Scientist: The target is the PTS system glucoside-specific EIICBA component from Erysipelotrichales, possibly one domain of it: MLKNIFKMKKIFQIYSPVNGKCVDLKDVNDQMFADKIMGEGVAFKYNGNTIYSPCKGKIVAVASTKHALGIETEDGIEILVHVGLETAEFNGNGFELLVNQNDKVTIGQPLLKIDRDFFETHHTDLITPVVVTSKGLNIEFTNKEEVTIKDVVMMINR

The starting nanobody, numbered sequentially along its chain, is: QLQLQESGPGLVKPSETLSLTCTVSGGSIISFFYAWSWIRQPPGKGLEWIGHIDVFGYAKYNPSLENRVTISVDTSKNQFSLKLSSVTAADTAVYYCARSRRTTEPNPPYDYRGQGTLVTVSS

Co-folded model of the target and the binder:
Amino acid sequence: MLKNIFKMKKIFQIYSPVNGKCVDLKDVNDQMFADKIMGEGVAFKYNGNTIYSPCKGKIVAVASTKHALGIETEDGIEILVHVGLETAEFNGNGFELLVNQNDKVTIGQPLLKIDRDFFETHHTDLITPVVVTSKGLNIEFTNKEEVTIKDVVMMINR
Amino acid sequence: QLQLQESGPGLVKPSETLSLTCTVSGGSIISFFYAWSWIRQPPGKGLEWIGHIDVFGYAKYNPSLENRVTISVDTSKNQFSLKLSSVTAADTAVYYCARSRRTTEPNPPYDYRGQGTLVTVSS
Repeated sequence: MLKNIFKMKKIFQIYSPVNGKCVDLKDVNDQMFADKIMGEGVAFKYNGNTIYSPCKGKIVAVASTKHALGIETEDGIEILVHVGLETAEFNGNGFELLVNQNDKVTIGQPLLKIDRDFFETHHTDLITPVVVTSKGLNIEFTNKEEVTIKDVVMMINR
Repeated sequence: QLQLQESGPGLVKPSETLSLTCTVSGGSIISFFYAWSWIRQPPGKGLEWIGHIDVFGYAKYNPSLENRVTISVDTSKNQFSLKLSSVTAADTAVYYCARSRRTTEPNPPYDYRGQGTLVTVSS
């Protein structure tokens, strides 16, 4: 049976979770992200109040403090969306989850609402890393600085 | 291969604090997708979930033990620990550390578990 030569490798596309600015992880003021301890990825600065799913998959991890979500793709790739820095300390205040653990999600589906006024009052940095926590993957990053939720920001080669 | 190993005293006097450490090797304790658990099995009884902790230091405990238990994580040593205060003979058990997927459910399925260590509370 002849294989289609166009399909030698699978490429997974990760979309922007926000309409905003895509920045390098090195510019995140948290060494767990800046030093790639949590994984390879990018981060986002934005003015909106909603975080959207960057990929199709299943919600397999939800922080009890609502600040972070883990999504597993159909092929088992693990994606962490971490909203803001030091945002766990508010015990879920300022966040409204729109999904539950084990929910299936689609690209661009709303996941989380943010009370921006709450976080501004507490001088909170809402920069949002999106990292691939799965190991052994080859990842290509977007050149685009300005992104919408319709833009691909990472391409993952297996 | 990820491996978990319990360590600590095998004998603890009543009213004192039981203290155990779990050392993780062959992988990192730093992971969003996993939680690090302590469980125990008293003689002749089933497994009892004690609690778990995530990489951010958030712990959840069995309500029957929560006033006496502390779980902590030391990422620099790739370890997490258990302290159970004011022990009695009822706390005699084999203690295990384990890893599971992150969840709010008590006693989730574990994909890796240590060999266990017997702790005897002797009156």

Colleague: Every structure and change in binding here is a computed prediction, not a measurement.

Scientist: The first trial edits the binder's CDR1: I to V at position 30, F to P at 32 and Y to P at 34. What happens?

Colleague: Together they are predicted to impair binding severely. Beforehand, I30 rests on target I37, Y34 grazes target E78, and F32 nestles among target A61, A63, A68, L69, G70 and L80. Afterwards, no reliable pose emerges. Two prolines may distort the loop.

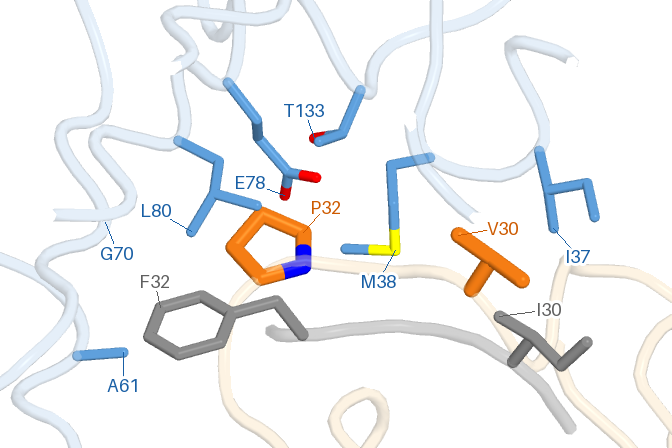
F to P at position 32 and I to V at 30, with old side chains gray, new ones orange, and target residues including I37, A61 and L80 blue. The close-ups each come from a single predicted structure, whose polar contacts are dashed; a bond that most other predictions lack is treated as absent in the text.

Scientist: What about R to Y at position 101, in CDR3?

Colleague: That is expected to be a weaker binder. Arginine forms salt bridges with target E72 and E78, which neutral tyrosine cannot do, and the variant's placement is uncertain.

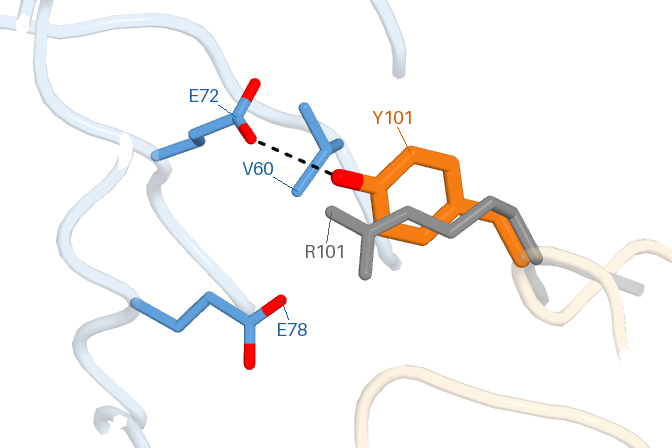
R to Y at position 101, near target E72 and E78.

Scientist: And F to I at position 32?

Colleague: It is predicted to diminish binding sharply, with no dependable pose. Isoleucine is hydrophobic, but probably cannot cover the target's alanines and G70 as a flat ring does.

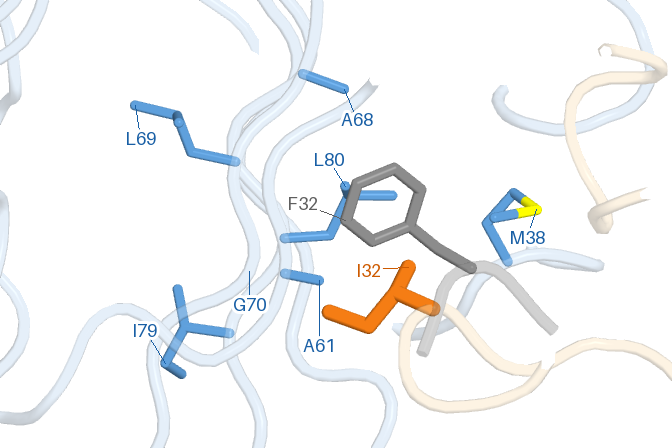
F to I at position 32, beside target A61, A68 and G70.

Scientist: How does F to L at position 32 fare?

Colleague: A much weaker binder is expected, again without a clear placement. Leucine branches farther from the backbone than isoleucine, so branch position alone seems not to be the problem.

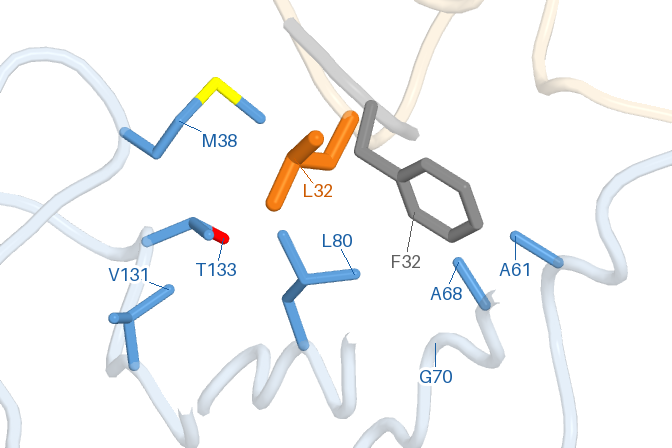
F to L at position 32, overlaid on the earlier design's pose near target A61, A68 and L80.

Scientist: Next come I to W at position 30, Y to Q at 58 and R to N at 101.

Colleague: The set is predicted to be strongly deleterious. In the incumbent, CDR2's Y58 lies against target T65 and A88, hydrogen-bonding to the latter's backbone. The edits remove that ring and the charge at 101 while adding bulk beside target I37. No trustworthy pose remains, and the blame cannot be divided.

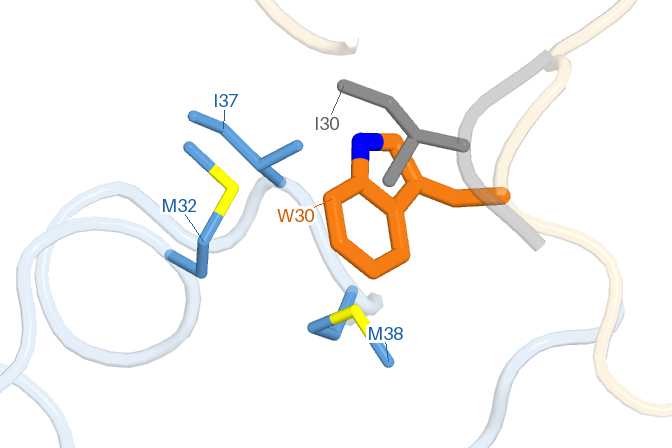
I to W at position 30, with target M32, I37 and M38.

Scientist: What does F to V at position 32 do?

Colleague: It is predicted to impair binding greatly. The new contacts are uncertain, but little valine presumably leaves much of phenylalanine's space empty.

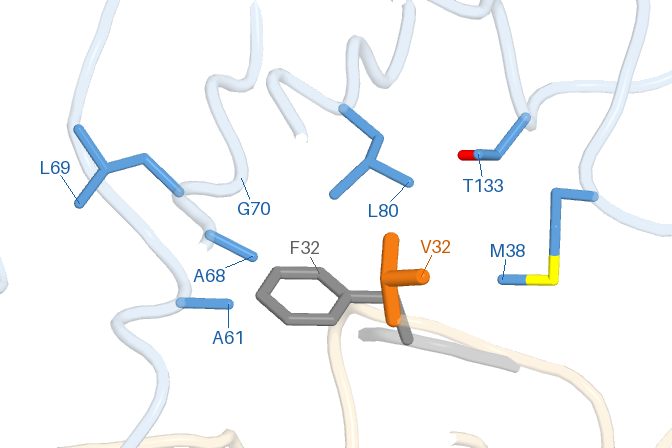
F to V at position 32, among target A61, A68 and L80.

Scientist: How about I to E at position 30, Y to E at 58 and R to K at 102?

Colleague: These are predicted to diminish binding. R102 leans on target A61 and hydrogen-bonds through its backbone to target Q101, whereas the variant has no settled pose. Lysine keeps the charge, but glutamates at two packing positions may be costly to strip of water.

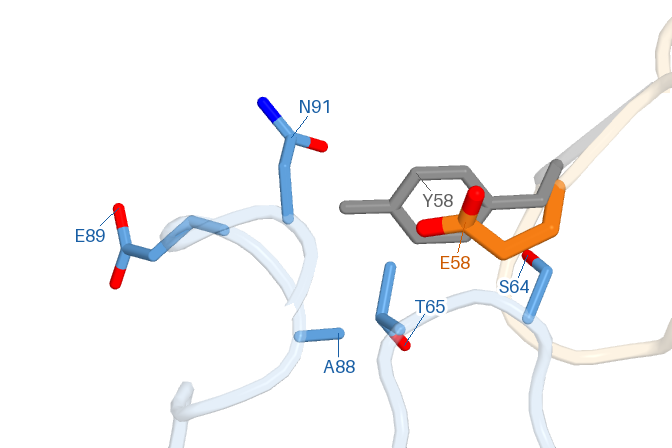
Y to E at position 58, near target T65, A88 and E89.

Scientist: And F to W at position 33, in CDR1?

Colleague: The expectation is a weaker binder. F33 sits against target V60, A61, G70, E78, I79 and T133, mostly strand residues. The variant cannot be placed reliably, perhaps because the larger ring crowds that surface.

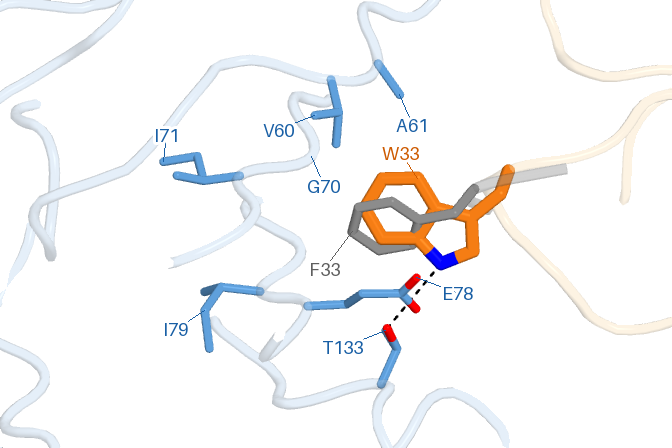
F to W at position 33, beside target V60, G70 and I79.

Scientist: What of R to H at position 101?

Colleague: That is predicted to be highly deleterious, leaving the pose unresolved. Shorter and mostly uncharged, histidine probably cannot replace arginine's two salt bridges.

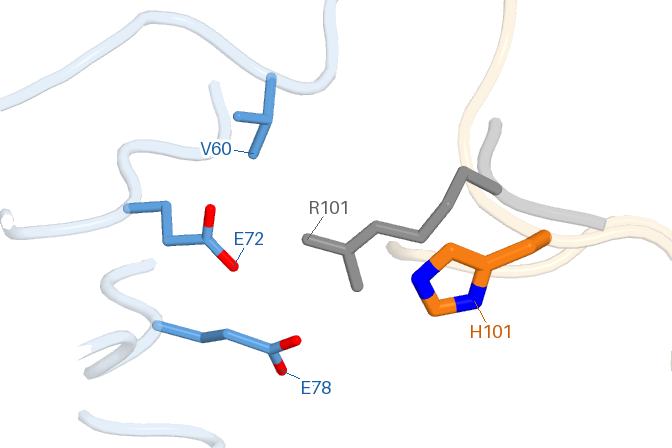
R to H at position 101, with target E72 and E78.

Scientist: Next is S to N at position 31, in CDR1.

Colleague: It is predicted to improve binding, and this variant replaces the start as the incumbent. Neither residue contacts the target consistently, so the contacts do not explain the gain.

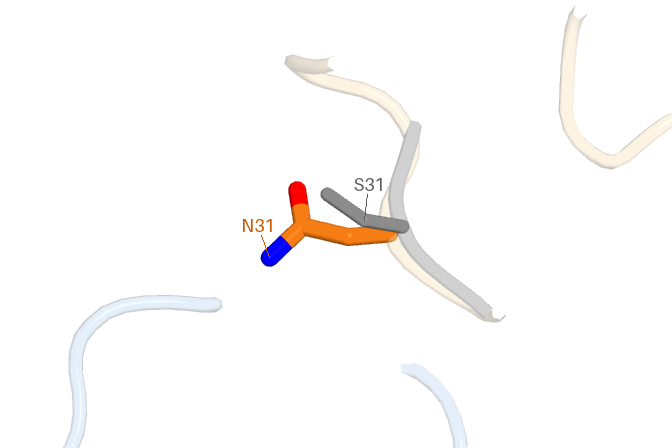
S to N at position 31, with no target residue near enough to draw.

Scientist: On that background, what about F to R at position 32, R to K at 102 and T to I at 103?

Colleague: This is expected to be a far weaker binder, with no credible pose. T103 only brushes target Q101, so a charge in F32's nonpolar site is a likelier culprit, though the trial does not isolate it.

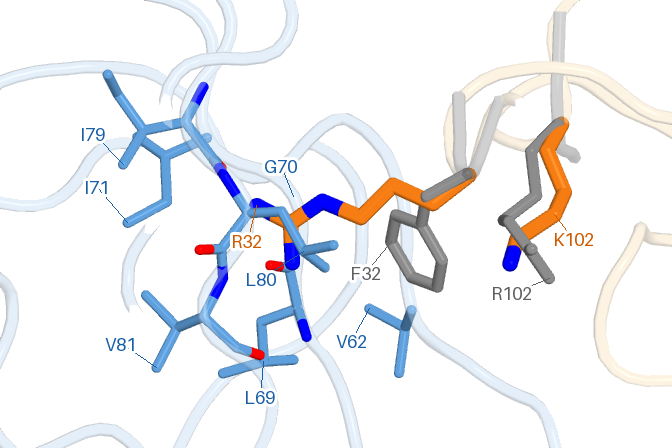
F to R at position 32 and R to K at 102, overlaid on the earlier design's pose near target V62, G70 and L80.

Scientist: And I to L at position 30, F to R at 32 and R to M at 102?

Colleague: They are predicted to diminish binding greatly. I30 now touches target M32 and I37, but L30 keeps only M32, and R32 trades phenylalanine's whole patch for target M38. M102 meets target A63, and both it and binder T103 gain backbone hydrogen bonds with target V62, apparently too little compensation.

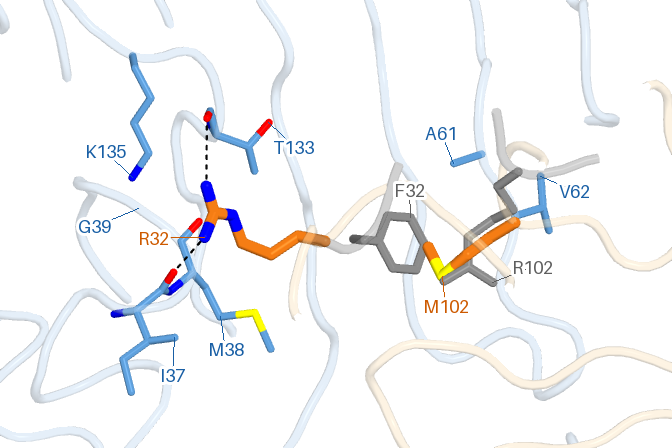
F to R at position 32 and R to M at 102, near target M38, A61 and V62.

Scientist: What about R to F at position 102?

Colleague: That is predicted to boost binding and is carried forward. Where arginine offers an A61 contact and a backbone hydrogen bond to the target, phenylalanine lies against target A61, V62 and Q101. Binder F32 also gains target V62, and binder F56 gains target M38 and A68, suggesting a snugger fit overall.

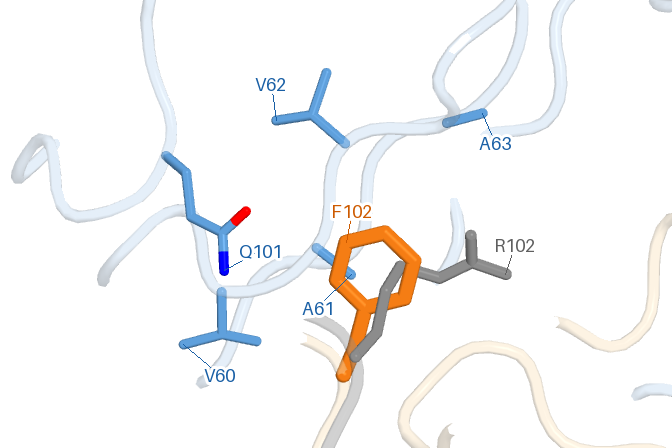
R to F at position 102, beside target A61, V62 and Q101.

Scientist: Now take Y to F at position 58, K to L at 60 and T to Y at 104.

Colleague: The combination is predicted to be beneficial, so all three join the incumbent. T104 skims target Q101, whereas Y104 rests on target S64 and hydrogen-bonds to the backbone of V62 and S64. Y58 by now only grazes that serine, and F58 settles against it. Position 60 makes no steady contact either way, and binder F32 loses target G70. The new hydrogen bonds plausibly help, but no edit can take sole credit.

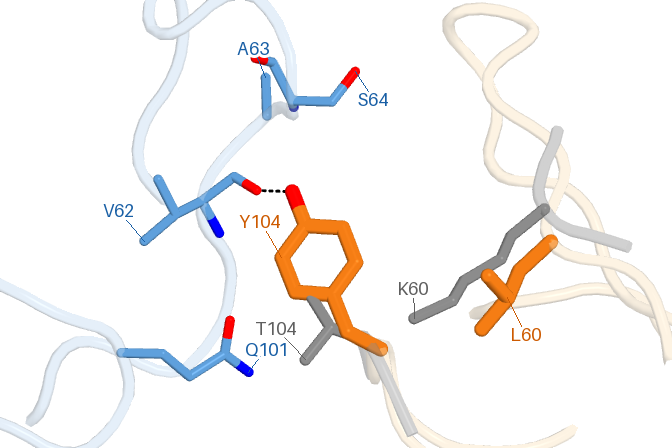
T to Y at position 104 and K to L at 60, with target V62, S64 and Q101.

Scientist: What does F to L at position 56, in CDR2, do?

Colleague: It is predicted to impair binding severely. F56 presses against target M38, H67, A68 and H82, while leucine scarcely reaches target A63 and H67. The ring's breadth seems necessary to span this histidine-lined patch.

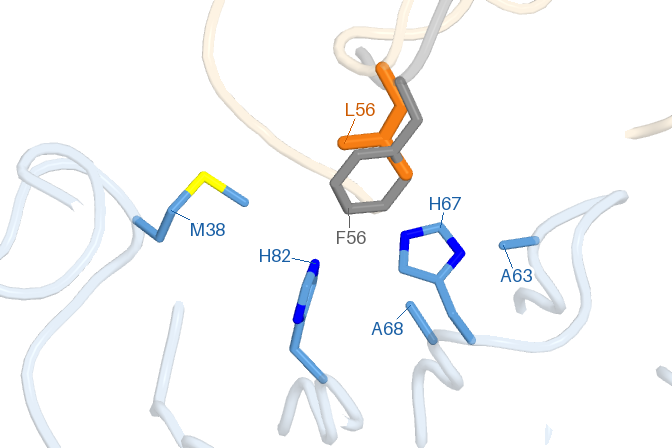
F to L at position 56, near target M38, H67 and H82.

Scientist: And F to L at position 58, R to K at 101 and F to W at 102?

Colleague: A much weaker binder is expected. L58 hardly meets target S64, and K101 pairs with target E72 but no longer E78. W102 has a backbone hydrogen bond to target Q101 but loses phenylalanine's packing. Each loss could contribute.

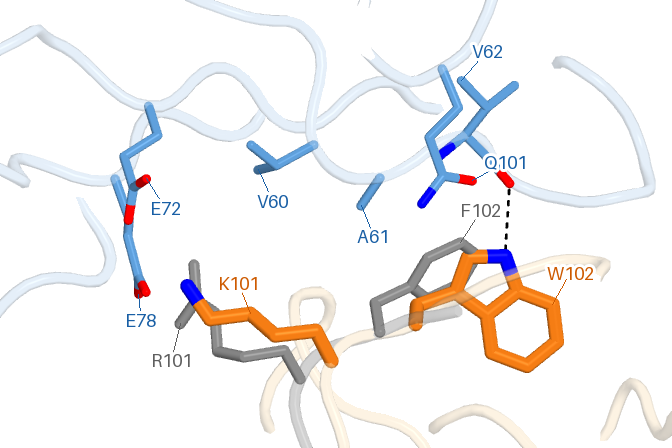
F to W at position 102 and R to K at 101, with target E72, E78 and Q101.

Scientist: How about F to N at position 58, R to K at 101 and F to Y at 102?

Colleague: These are predicted to be strongly deleterious. N58 makes only glancing contacts, binder I30 loses target M32, and binder F56 loses target A68. Yet K101 keeps both salt bridges, and Y102 covers target A61, V62 and A63 with added hydrogen bonds, so the contacts explain the size of the drop poorly.

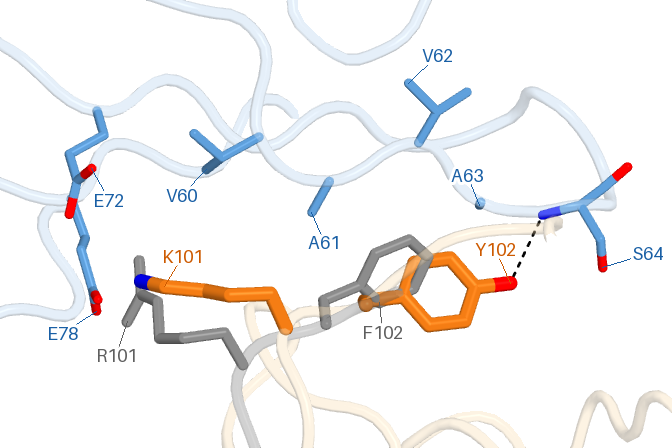
F to Y at position 102 and R to K at 101, near target V62, E72 and E78.

Scientist: What happens with F to N at position 102?

Colleague: It is predicted to diminish binding. N102 makes backbone hydrogen bonds with target V62 and Q101, but these apparently cannot make up for the ring's nonpolar packing.

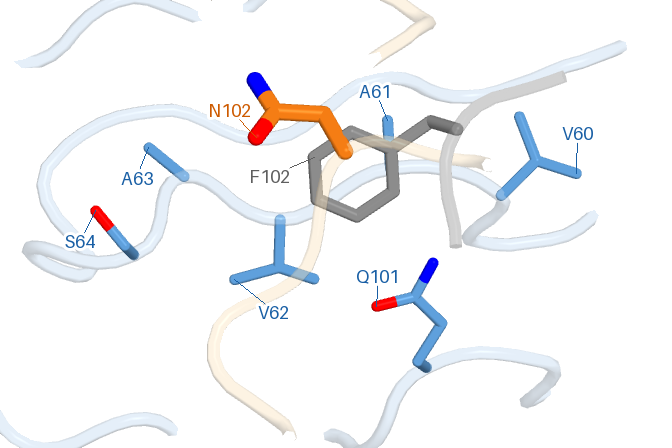
F to N at position 102, beside target A61, V62 and Q101.

Scientist: Which design ranks highest overall?

Colleague: The incumbent with N31, F58, L60, F102 and Y104, expected to be a far stronger binder than the start, with a confidently modelled interface: QLQLQESGPGLVKPSETLSLTCTVSGGSIINFFYAWSWIRQPPGKGLEWIGHIDVFGFALYNPSLENRVTISVDTSKNQFSLKLSSVTAADTAVYYCARSRFTYEPNPPYDYRGQGTLVTVSS

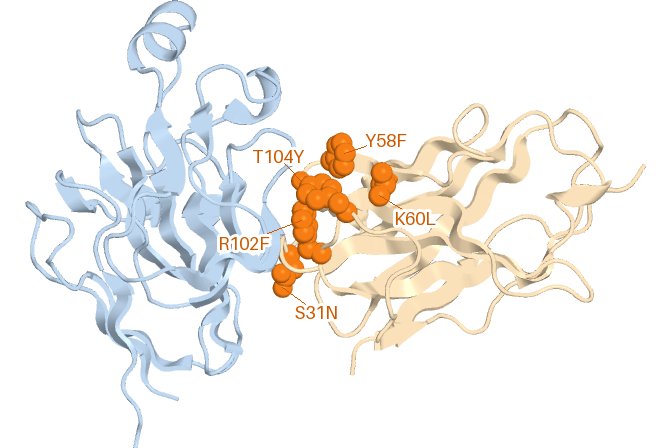
The final complex, with the target pale blue, the binder pale orange, and side chains differing from the start as orange spheres.

Scientist: So what does this target want from a binder?

Colleague: The predictions favor phenylalanines at binder positions 32 and 33 over the target's largely nonpolar strands, at 56 against target H67 and H82, and at 102 beside target A61 and V62. They favor arginine at 101 for target E72 and E78; lysine appears only in losing combinations, so its own effect is unclear. Binder F58 and Y104 add contacts around target S64, supported as a set with L60, while I30 covers target M32 and I37. The changes they disfavor are aliphatic replacements at 32 or 56, a larger ring at 33, neutral rings at 101, a small polar side chain at 102, and probably charge or proline at 32.